Binder design against nascent polypeptide-associated complex protein

The target is nascent polypeptide-associated complex protein from the TACK group, possibly a single domain of it.

Target sequence: MMSRLGVNAKEMSEVKEAVLRTETKEIVIQNPTVTSLEIQGQLIFQIVADSIEEREIQKEEKIVSEAKPQEIPEEDILLVAQQANVSFEEAKKALEETNGDLAQAILMLTSRKG

Starting minibinder: SDIEIDISVDGNIVRSEVELAKGISYELEIDLSDPDRPSLRLDVFRGDDDTFVEVDVGSGETREVETDDFILIATLEDGILIVAIVILPSN

Co-folded model of the target and the binder:
């Protein structure tokens, strides 16, 4: 109904968690309502939550229980950590963000060092 | 989708209206007249109170405004506007 005015609005009801990372903190929003809007080529995401779970879910122990998706070899994590001179956890996160792409993960970590 | 967002567009202005619970709702107005620096106005209605903020956000910036009733976070990155509205517990 709402797309008749040059707006394509889509609910992303499968999103279970939104993480907003700032320079100083991470804000974790559980069970957000996420809507994407496209207006004449402009893309807008609206995220609404009725509660906030702040804090670093730094344990992210869900990592163990949901580790099946990517098959990132441990040797790749160690290689990235060694090449970028970062911790194992940082290298692992970089590979997850780049879908296992070693070159992109290393580039991301080394450019951040600036 | 348990919460429905009513969205309308008038020229360069996008309005979103959401009812979260009885007596709790919000209106978000995004003015895209300058897409490199959109302006946002959020009104949150809670009981007999209405609390609002107005901000703008430039390209590559993140703006965060916190009130007793809500947090508004706006990020404009690579031409994509992300607006997060976090409703805080009432006190």

All structures and binding changes below are computed predictions, not measurements.

1. Q: Binder Thr75 has no stable target contact, and binder Leu88 grazes target Ile52. Do T75A and L88A together tend to improve or spoil binding? A: They are predicted to improve it, and this candidate becomes the parent sequence, the best so far and the basis for further substitutions. Neither alanine keeps a stable target contact, so the contacts do not explain the gain.

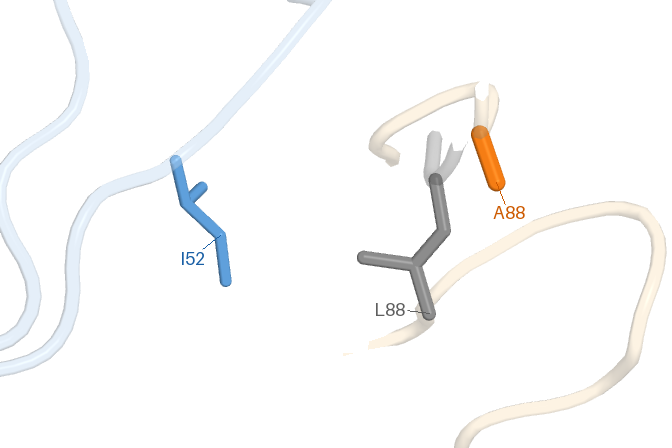
L88A beside target Ile52, with the old side chain gray, the new one orange and target residues blue. Throughout, dashed lines are the polar contacts of just the one model drawn; the discussion ignores those that don't recur across predictions.

2. Q: Binder Ile7 rests against target Leu37, while binder Ala84 just reaches target Ile29 and Ile47. How should I7M with A84V rank against the parent sequence? A: Above it in predicted binding, so both carry forward. Met7 spans target Thr35 and Leu37, and Val84 nestles against target Leu20, Ile29 and Ile47. Longer reach and fuller hydrophobic packing could each contribute.

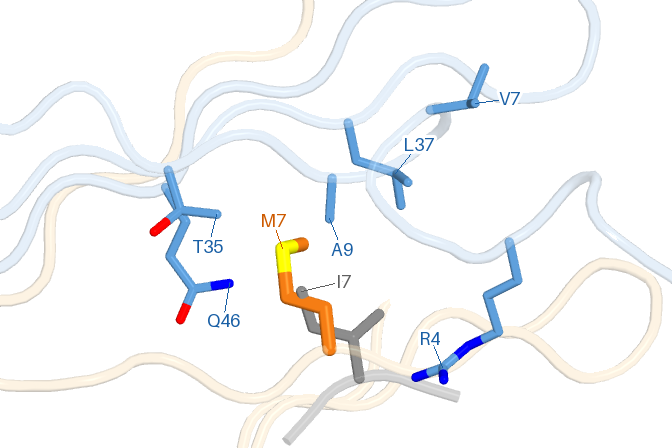
I7M with target Arg4, Val7, Ala9, Thr35, Leu37 and Gln46.

3. Q: Binder Ser8 has no stable target contact, Tyr26 hydrogen-bonds to target Gln46 and lies against Val48, and binder Thr62 brushes target Thr22. Would S8T, Y26F and T62L leave binding unaffected? A: No, predicted binding rises, and all three join the parent sequence. Phe26 loses the hydrogen bond but lies against both Gln46 and Val48, suggesting that the ring matters more than the hydroxyl. Leu62 grazes target Thr22 and Ile27, and Thr8 makes no lasting contact. No single substitution can be credited.

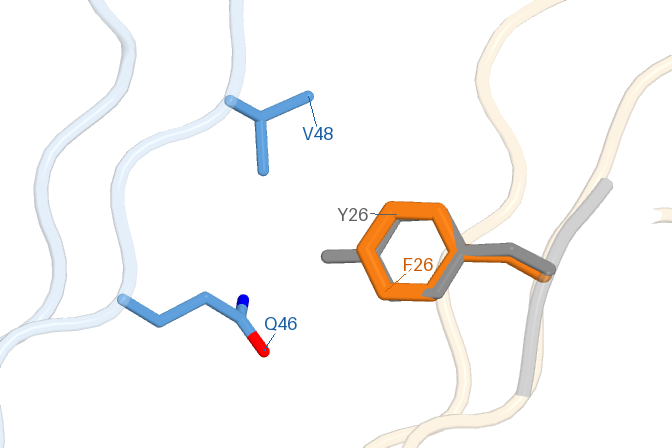
Y26F with target Gln46 and Val48.

4. Q: Binder Ile24 and Val44 both lack stable target contacts. What is the binding verdict on I24V with V44F? A: Indifferent: no real change is predicted, and the parent sequence stays. Neither replacement engages the target, which probably explains the tolerance.

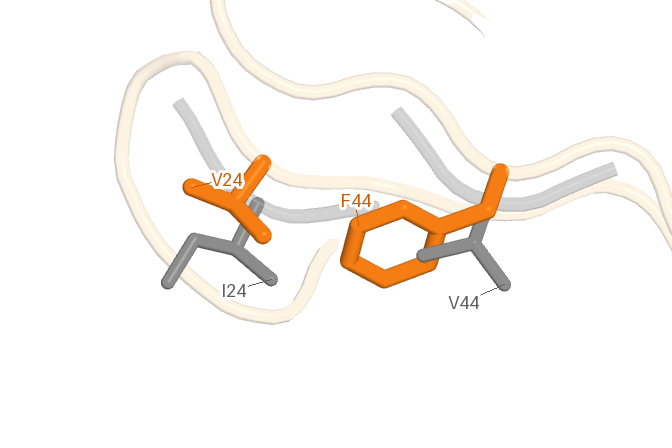
I24V and V44F, with no target residue close enough to draw.

5. Q: Binder Ile5 touches target Leu5 and pairs its backbone with target Arg4, while binder Val84 meets target Ile29 and Ile47. Is I5Y with V84I beneficial, detrimental or neutral? A: Detrimental in the prediction, so neither is kept. Tyr5 lies against target Glu11, giving up both earlier contacts, while Ile84 adds target Leu20. Losing hold of the target's N-terminal segment may outweigh that addition.

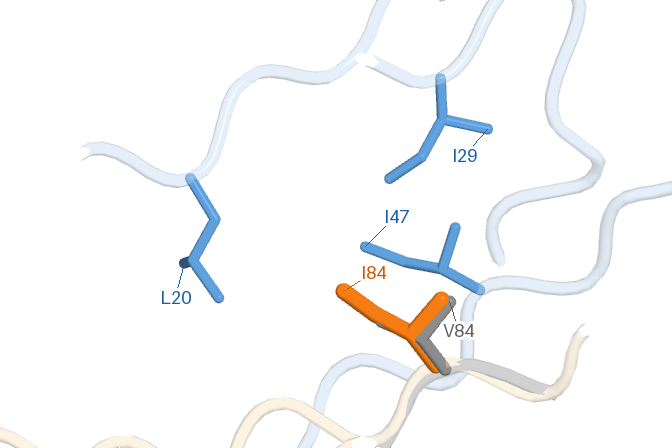
V84I with target Leu20, Ile29 and Ile47.

6. Q: Binder Ile3 touches target Thr33, binder Ile30 grazes target Ile44, and binder Val84 meets target Ile29 and Ile47. Do I3Y, I30A and V84M tend to improve or spoil binding? A: They are predicted to spoil it and are dropped. Tyr3 adds target Val48, Met84 adds target Leu20, and Ala30 loses touch. Binder Ile82 also loses Leu20, so the methionine may merely displace a neighbor.

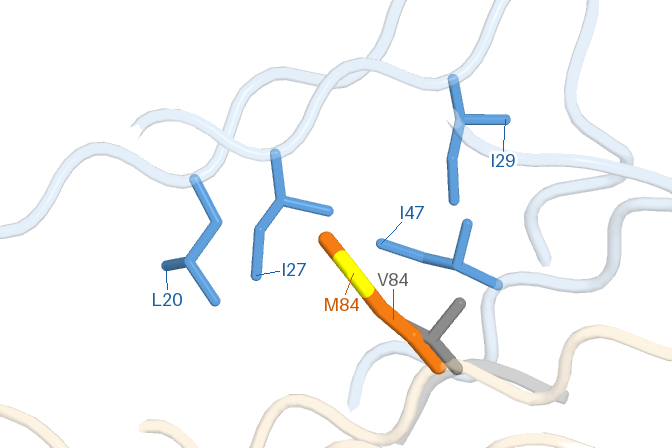
V84M with target Leu20, Ile27, Ile29 and Ile47.

7. Q: Binder Ser16 hydrogen-bonds to target Gln46, and binder Leu32 sits against target Ile39 and Ile44. Where should S16Q with L32I rank? A: Below the parent sequence in predicted binding. Gln16 keeps the hydrogen bond, while Ile32 trades Ile44 for target Gln42. Binder Met7 loses target Thr35, and binder Val9 and Val14 lose target Leu37, suggesting looser packing nearby.

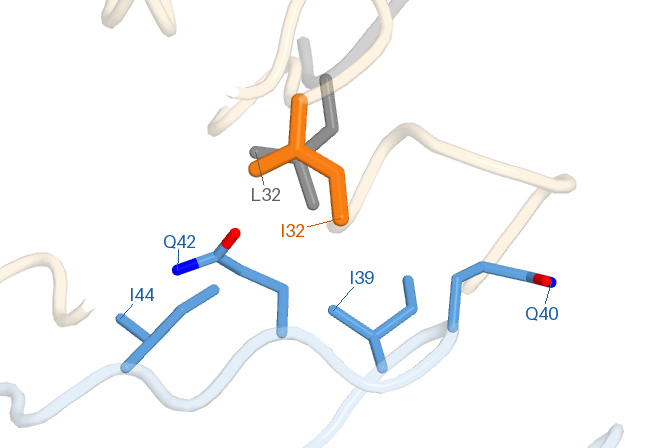
L32I with target Ile39, Gln40, Gln42 and Ile44.

8. Q: Binder Ile5 holds target Arg4 and Leu5, binder Asp6 brushes that arginine, and binder Val84 meets target Ile29 and Ile47. Would I5V, D6T and V84D leave binding unaffected? A: No, predicted binding drops sharply, and the parent sequence stands. Val5 only grazes target Thr35 and Gln46, Thr6 has no stable contact, and Asp84 retains just Ile47. A carboxylate among hydrophobic side chains sheds water without gaining a partner, which probably compounds the loss at Arg4 and Leu5.

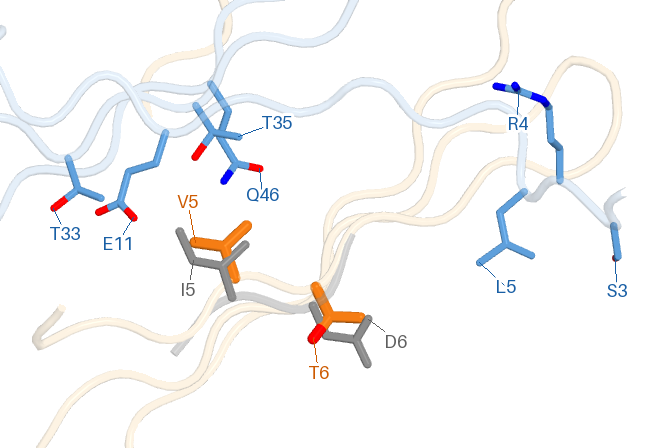
I5V and D6T with target Ser3, Arg4, Leu5, Glu11, Thr33, Thr35 and Gln46.

9. Q: Binder Leu81 pairs its backbone with target Leu43 and Phe45 and touches Ile44, while binder Ile82 contacts target Leu20 and Phe45. What is the verdict on L81R with I82F? A: Unfavorable: predicted binding weakens, and neither is kept. Both positions retain their contacts, and Arg81 adds a hydrogen bond to target Gln42. Extra charge or bulk may fit poorly here, but the contacts give no clear explanation.

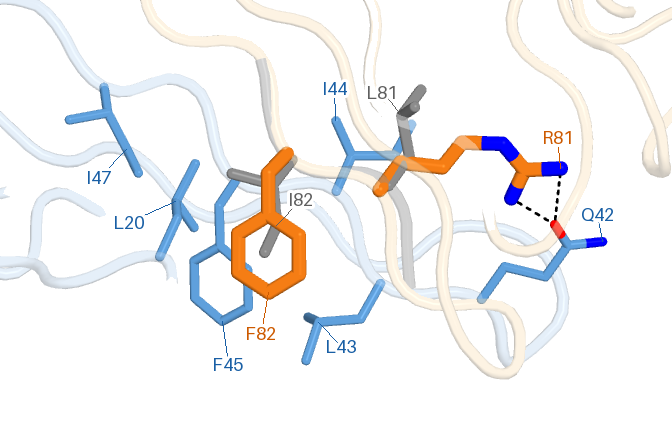
L81R and I82F with target Leu20, Gln42, Leu43, Ile44, Phe45 and Ile47.

10. Q: Binder Gly11, in a loop, brushes target Ile39, and binder Val83 pairs its backbone with target Phe45 and Ile47. Which label fits G11L with V83M: beneficial, detrimental or neutral? A: Detrimental, as modelled, so the parent sequence remains. Leu11 grazes target Met1 and Gln40, while Met83 keeps the pairing and adds target Gln46. The loop may need glycine's flexibility, or the strand may prefer a compact valine.

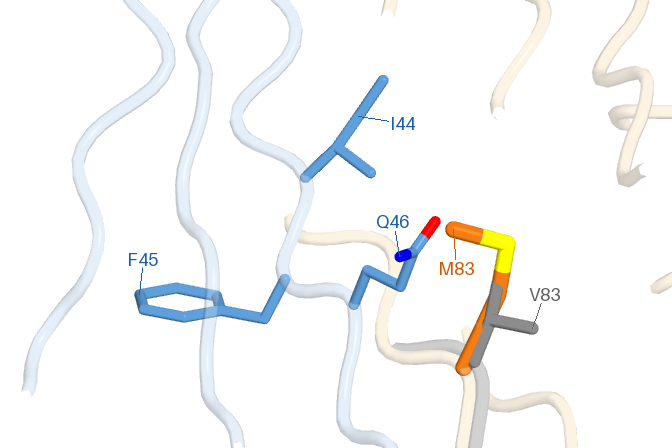
V83M with target Ile44, Phe45 and Gln46.

11. Q: Binder Glu4 has no stable target contact, and binder Pro35 skims target Gln42. Do E4H and P35H tend to improve or spoil binding? A: They seem to do neither in the prediction and are not adopted. His4 reaches target Met2, and His35 still skims Gln42. These peripheral contacts appear to count for little.

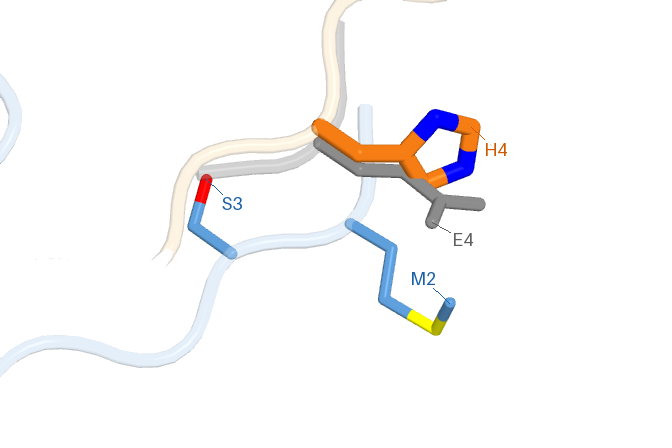
E4H with target Met2 and Ser3.

12. Q: Binder Ile3 touches target Thr33. Binder Met7 now pairs its backbone with target Arg4 and Gly6 and spans Thr35, Leu37 and Gln46. How should I3T with M7D rank? A: Below the parent sequence in predicted binding. Thr3 loses its contact, and Asp7 keeps only Leu37, without the backbone pairing. A short, charged side chain probably cannot cover the surface that methionine does.

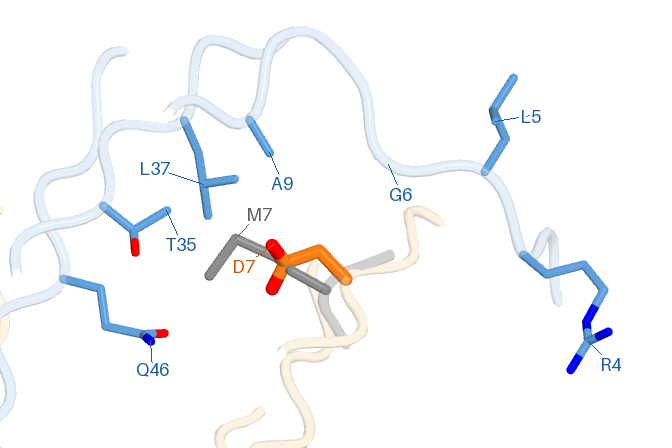
M7D with target Arg4, Leu5, Gly6, Ala9, Thr35, Leu37 and Gln46.

13. Q: Binder Ile3 touches target Thr33, and binder Ile85 pairs its backbone with target Ile47 and Ala49. Would I3R and I85L leave binding unaffected? A: No, binding is expected to drop, and both are discarded. Arg3 makes no stable contact, while Leu85 keeps the pairing and adds target Gln46 and Val48. Losing Thr33 may matter, as may leucine's lower preference for strands.

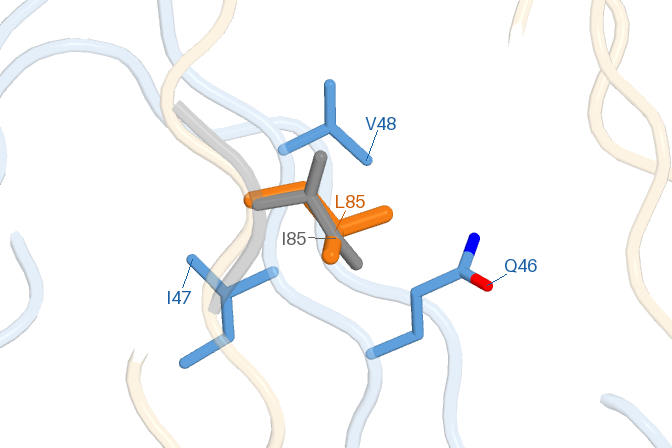
I85L with target Gln46, Ile47 and Val48.

14. Q: Binder Ile73 rests on target Ile27, and binder Ile82 on target Leu20 and Phe45. What is the verdict on I73R with I82R? A: Very unfavorable: predicted binding is far weaker, and the parent sequence stays. Arg73 still touches Ile27, but Arg82 keeps only Phe45. The salt bridge from binder Glu64 to target Lys25 disappears, as does binder Ile71's contact with target Ile52. Positive charges in this hydrophobic patch probably disrupt the surrounding fit.

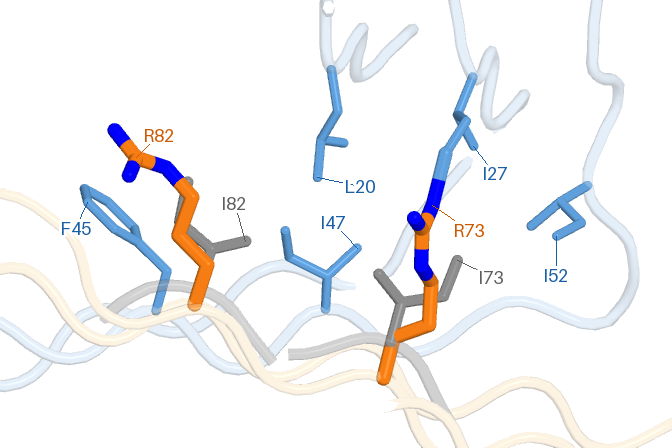
I73R and I82R with target Leu20, Ile27, Phe45, Ile47 and Ile52.

15. Q: Binder Val9 contacts target Leu37 and Ile39, and binder Leu32 contacts target Ile39 and Ile44. Is V9I with L32S beneficial, detrimental or neutral? A: Neutral by prediction, leaving the parent sequence unchanged. Ile9 keeps valine's partners, while Ser32 exchanges its packing for a hydrogen bond to target Gln42. That bond, or binder Ile30 settling against Ile44, may compensate.

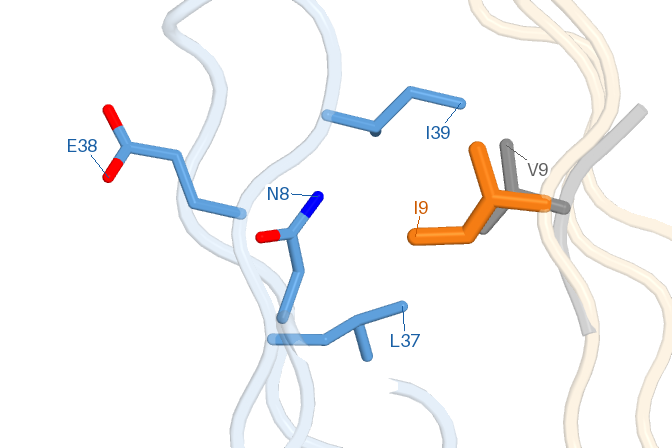
V9I with target Asn8, Leu37, Glu38 and Ile39.

16. Q: Binder Ile5 holds target Arg4 and Leu5, and binder Ile87 pairs its backbone with target Ala49. Do I5R and I87Y tend to improve or spoil binding? A: They are predicted to spoil it and are not kept. Tyr87 preserves its pairing, and Arg5 forms a salt bridge with target Glu11. Like tyrosine and valine at this position, however, arginine gives up Arg4 and Leu5, a plausible shared cost.

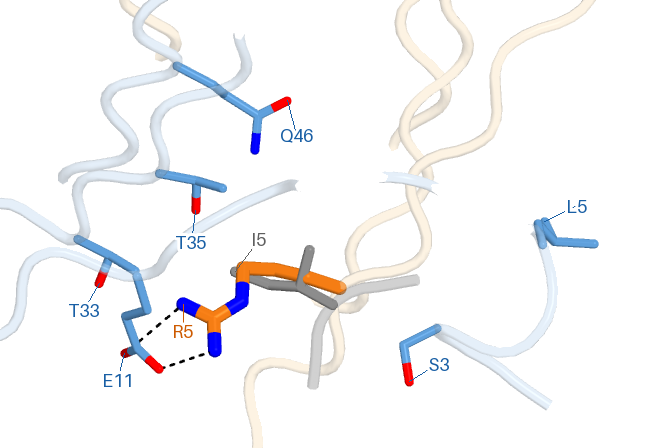
I5R with target Ser3, Leu5, Glu11, Thr33, Thr35 and Gln46.

17. Q: Binder Met7 pairs with target Arg4 and Gly6 and spans Thr35, Leu37 and Gln46, while binder Phe26 covers target Gln46 and Val48. Where should M7Q with F26K rank? A: Far below the parent sequence in predicted binding. Gln7 loses the pairing and only brushes its target neighbors, and Lys26 makes no stable contact. Glutamine is about as long as methionine, so hydrophobic character probably matters as well as reach, although losing the ring may be equally costly.

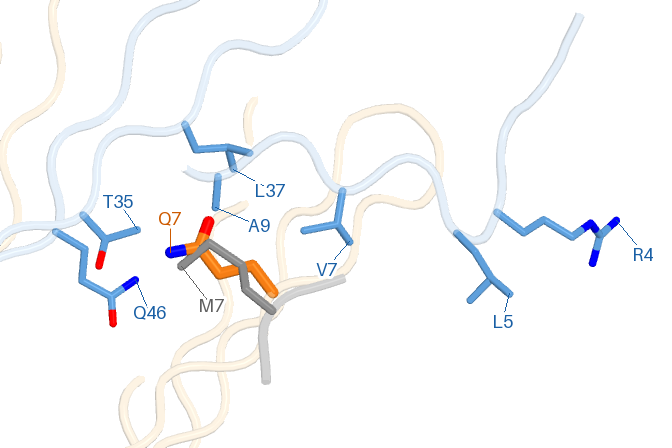
M7Q with target Arg4, Leu5, Val7, Ala9, Thr35, Leu37 and Gln46.

18. Q: Binder Asp6 brushes target Arg4, binder Phe26 covers target Gln46 and Val48, and binder Val83 pairs with target Phe45 and Ile47. Would D6V, F26E and V83I leave binding unaffected? A: No, predicted binding drops, and the parent sequence is retained. Val6 has no stable contact, and Ile83 keeps the pairing. Glu26 hydrogen-bonds to Gln46 but, like lysine, leaves Val48, suggesting that a polar bond cannot replace the ring's packing.

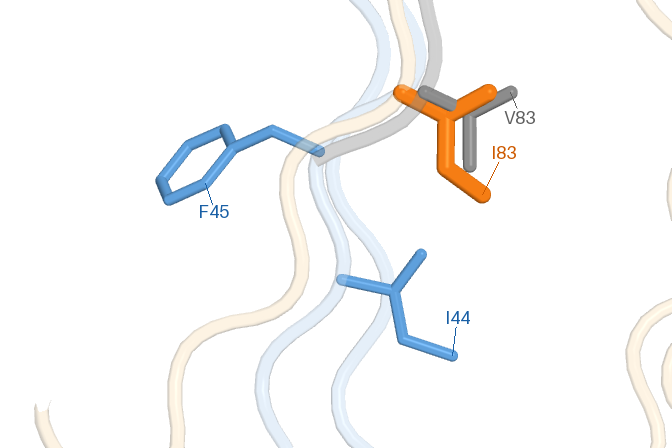
V83I with target Ile44 and Phe45.

The best design overall is candidate 3, carrying I7M, S8T, Y26F, T62L, T75A, A84V and L88A. Its predicted binding is far better than the starting design's, and its interface is modelled with confidence.

Final sequence: SDIEIDMTVDGNIVRSEVELAKGISFELEIDLSDPDRPSLRLDVFRGDDDTFVEVDVGSGELREVETDDFILIAALEDGILIVVIVIAPSN

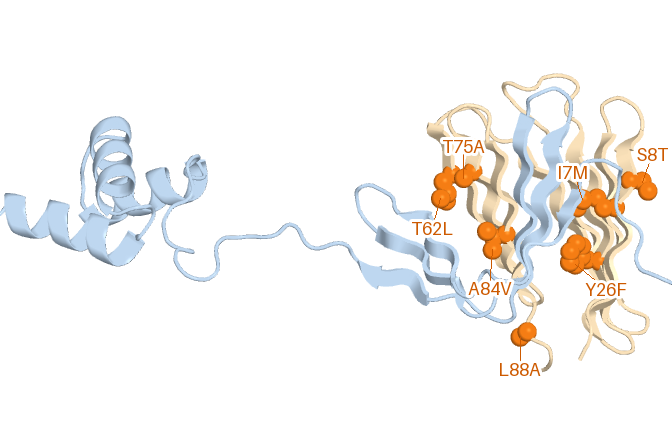
The final complex, with the target pale blue, the binder pale orange and side chains that differ from the start as orange spheres.

The predictions favor a binder that extends the target's sheet and covers both faces with hydrophobic side chains. Binder Leu81, Val83, Ile85 and Ile87 pair their backbones with target Leu43, Phe45, Ile47 and Ala49. On one face, binder Ile73, Ile82 and Val84 supply compact aliphatic groups to target Leu20, Ile27, Ile29, Phe45 and Ile47, with binder Glu64 bridging to target Lys25 nearby. On the other, the favored choices are methionine at binder position 7 for target Thr35 and Leu37, phenylalanine at 26 for target Gln46 and Val48, and isoleucines at 3 and 5 for target Thr33 and Leu5. Backbone bonds from binder Ile5 and Met7 also secure the target's N-terminal segment.

The predictions argue against charge at binder positions 7, 26, 73, 82 and 84, against replacing Ile5, and against enlarging residues 82 to 84 simply to add contacts. Binder positions 4, 24, 35 and 44 appear more forgiving. Because every candidate combines substitutions, these preferences at individual positions remain inferences.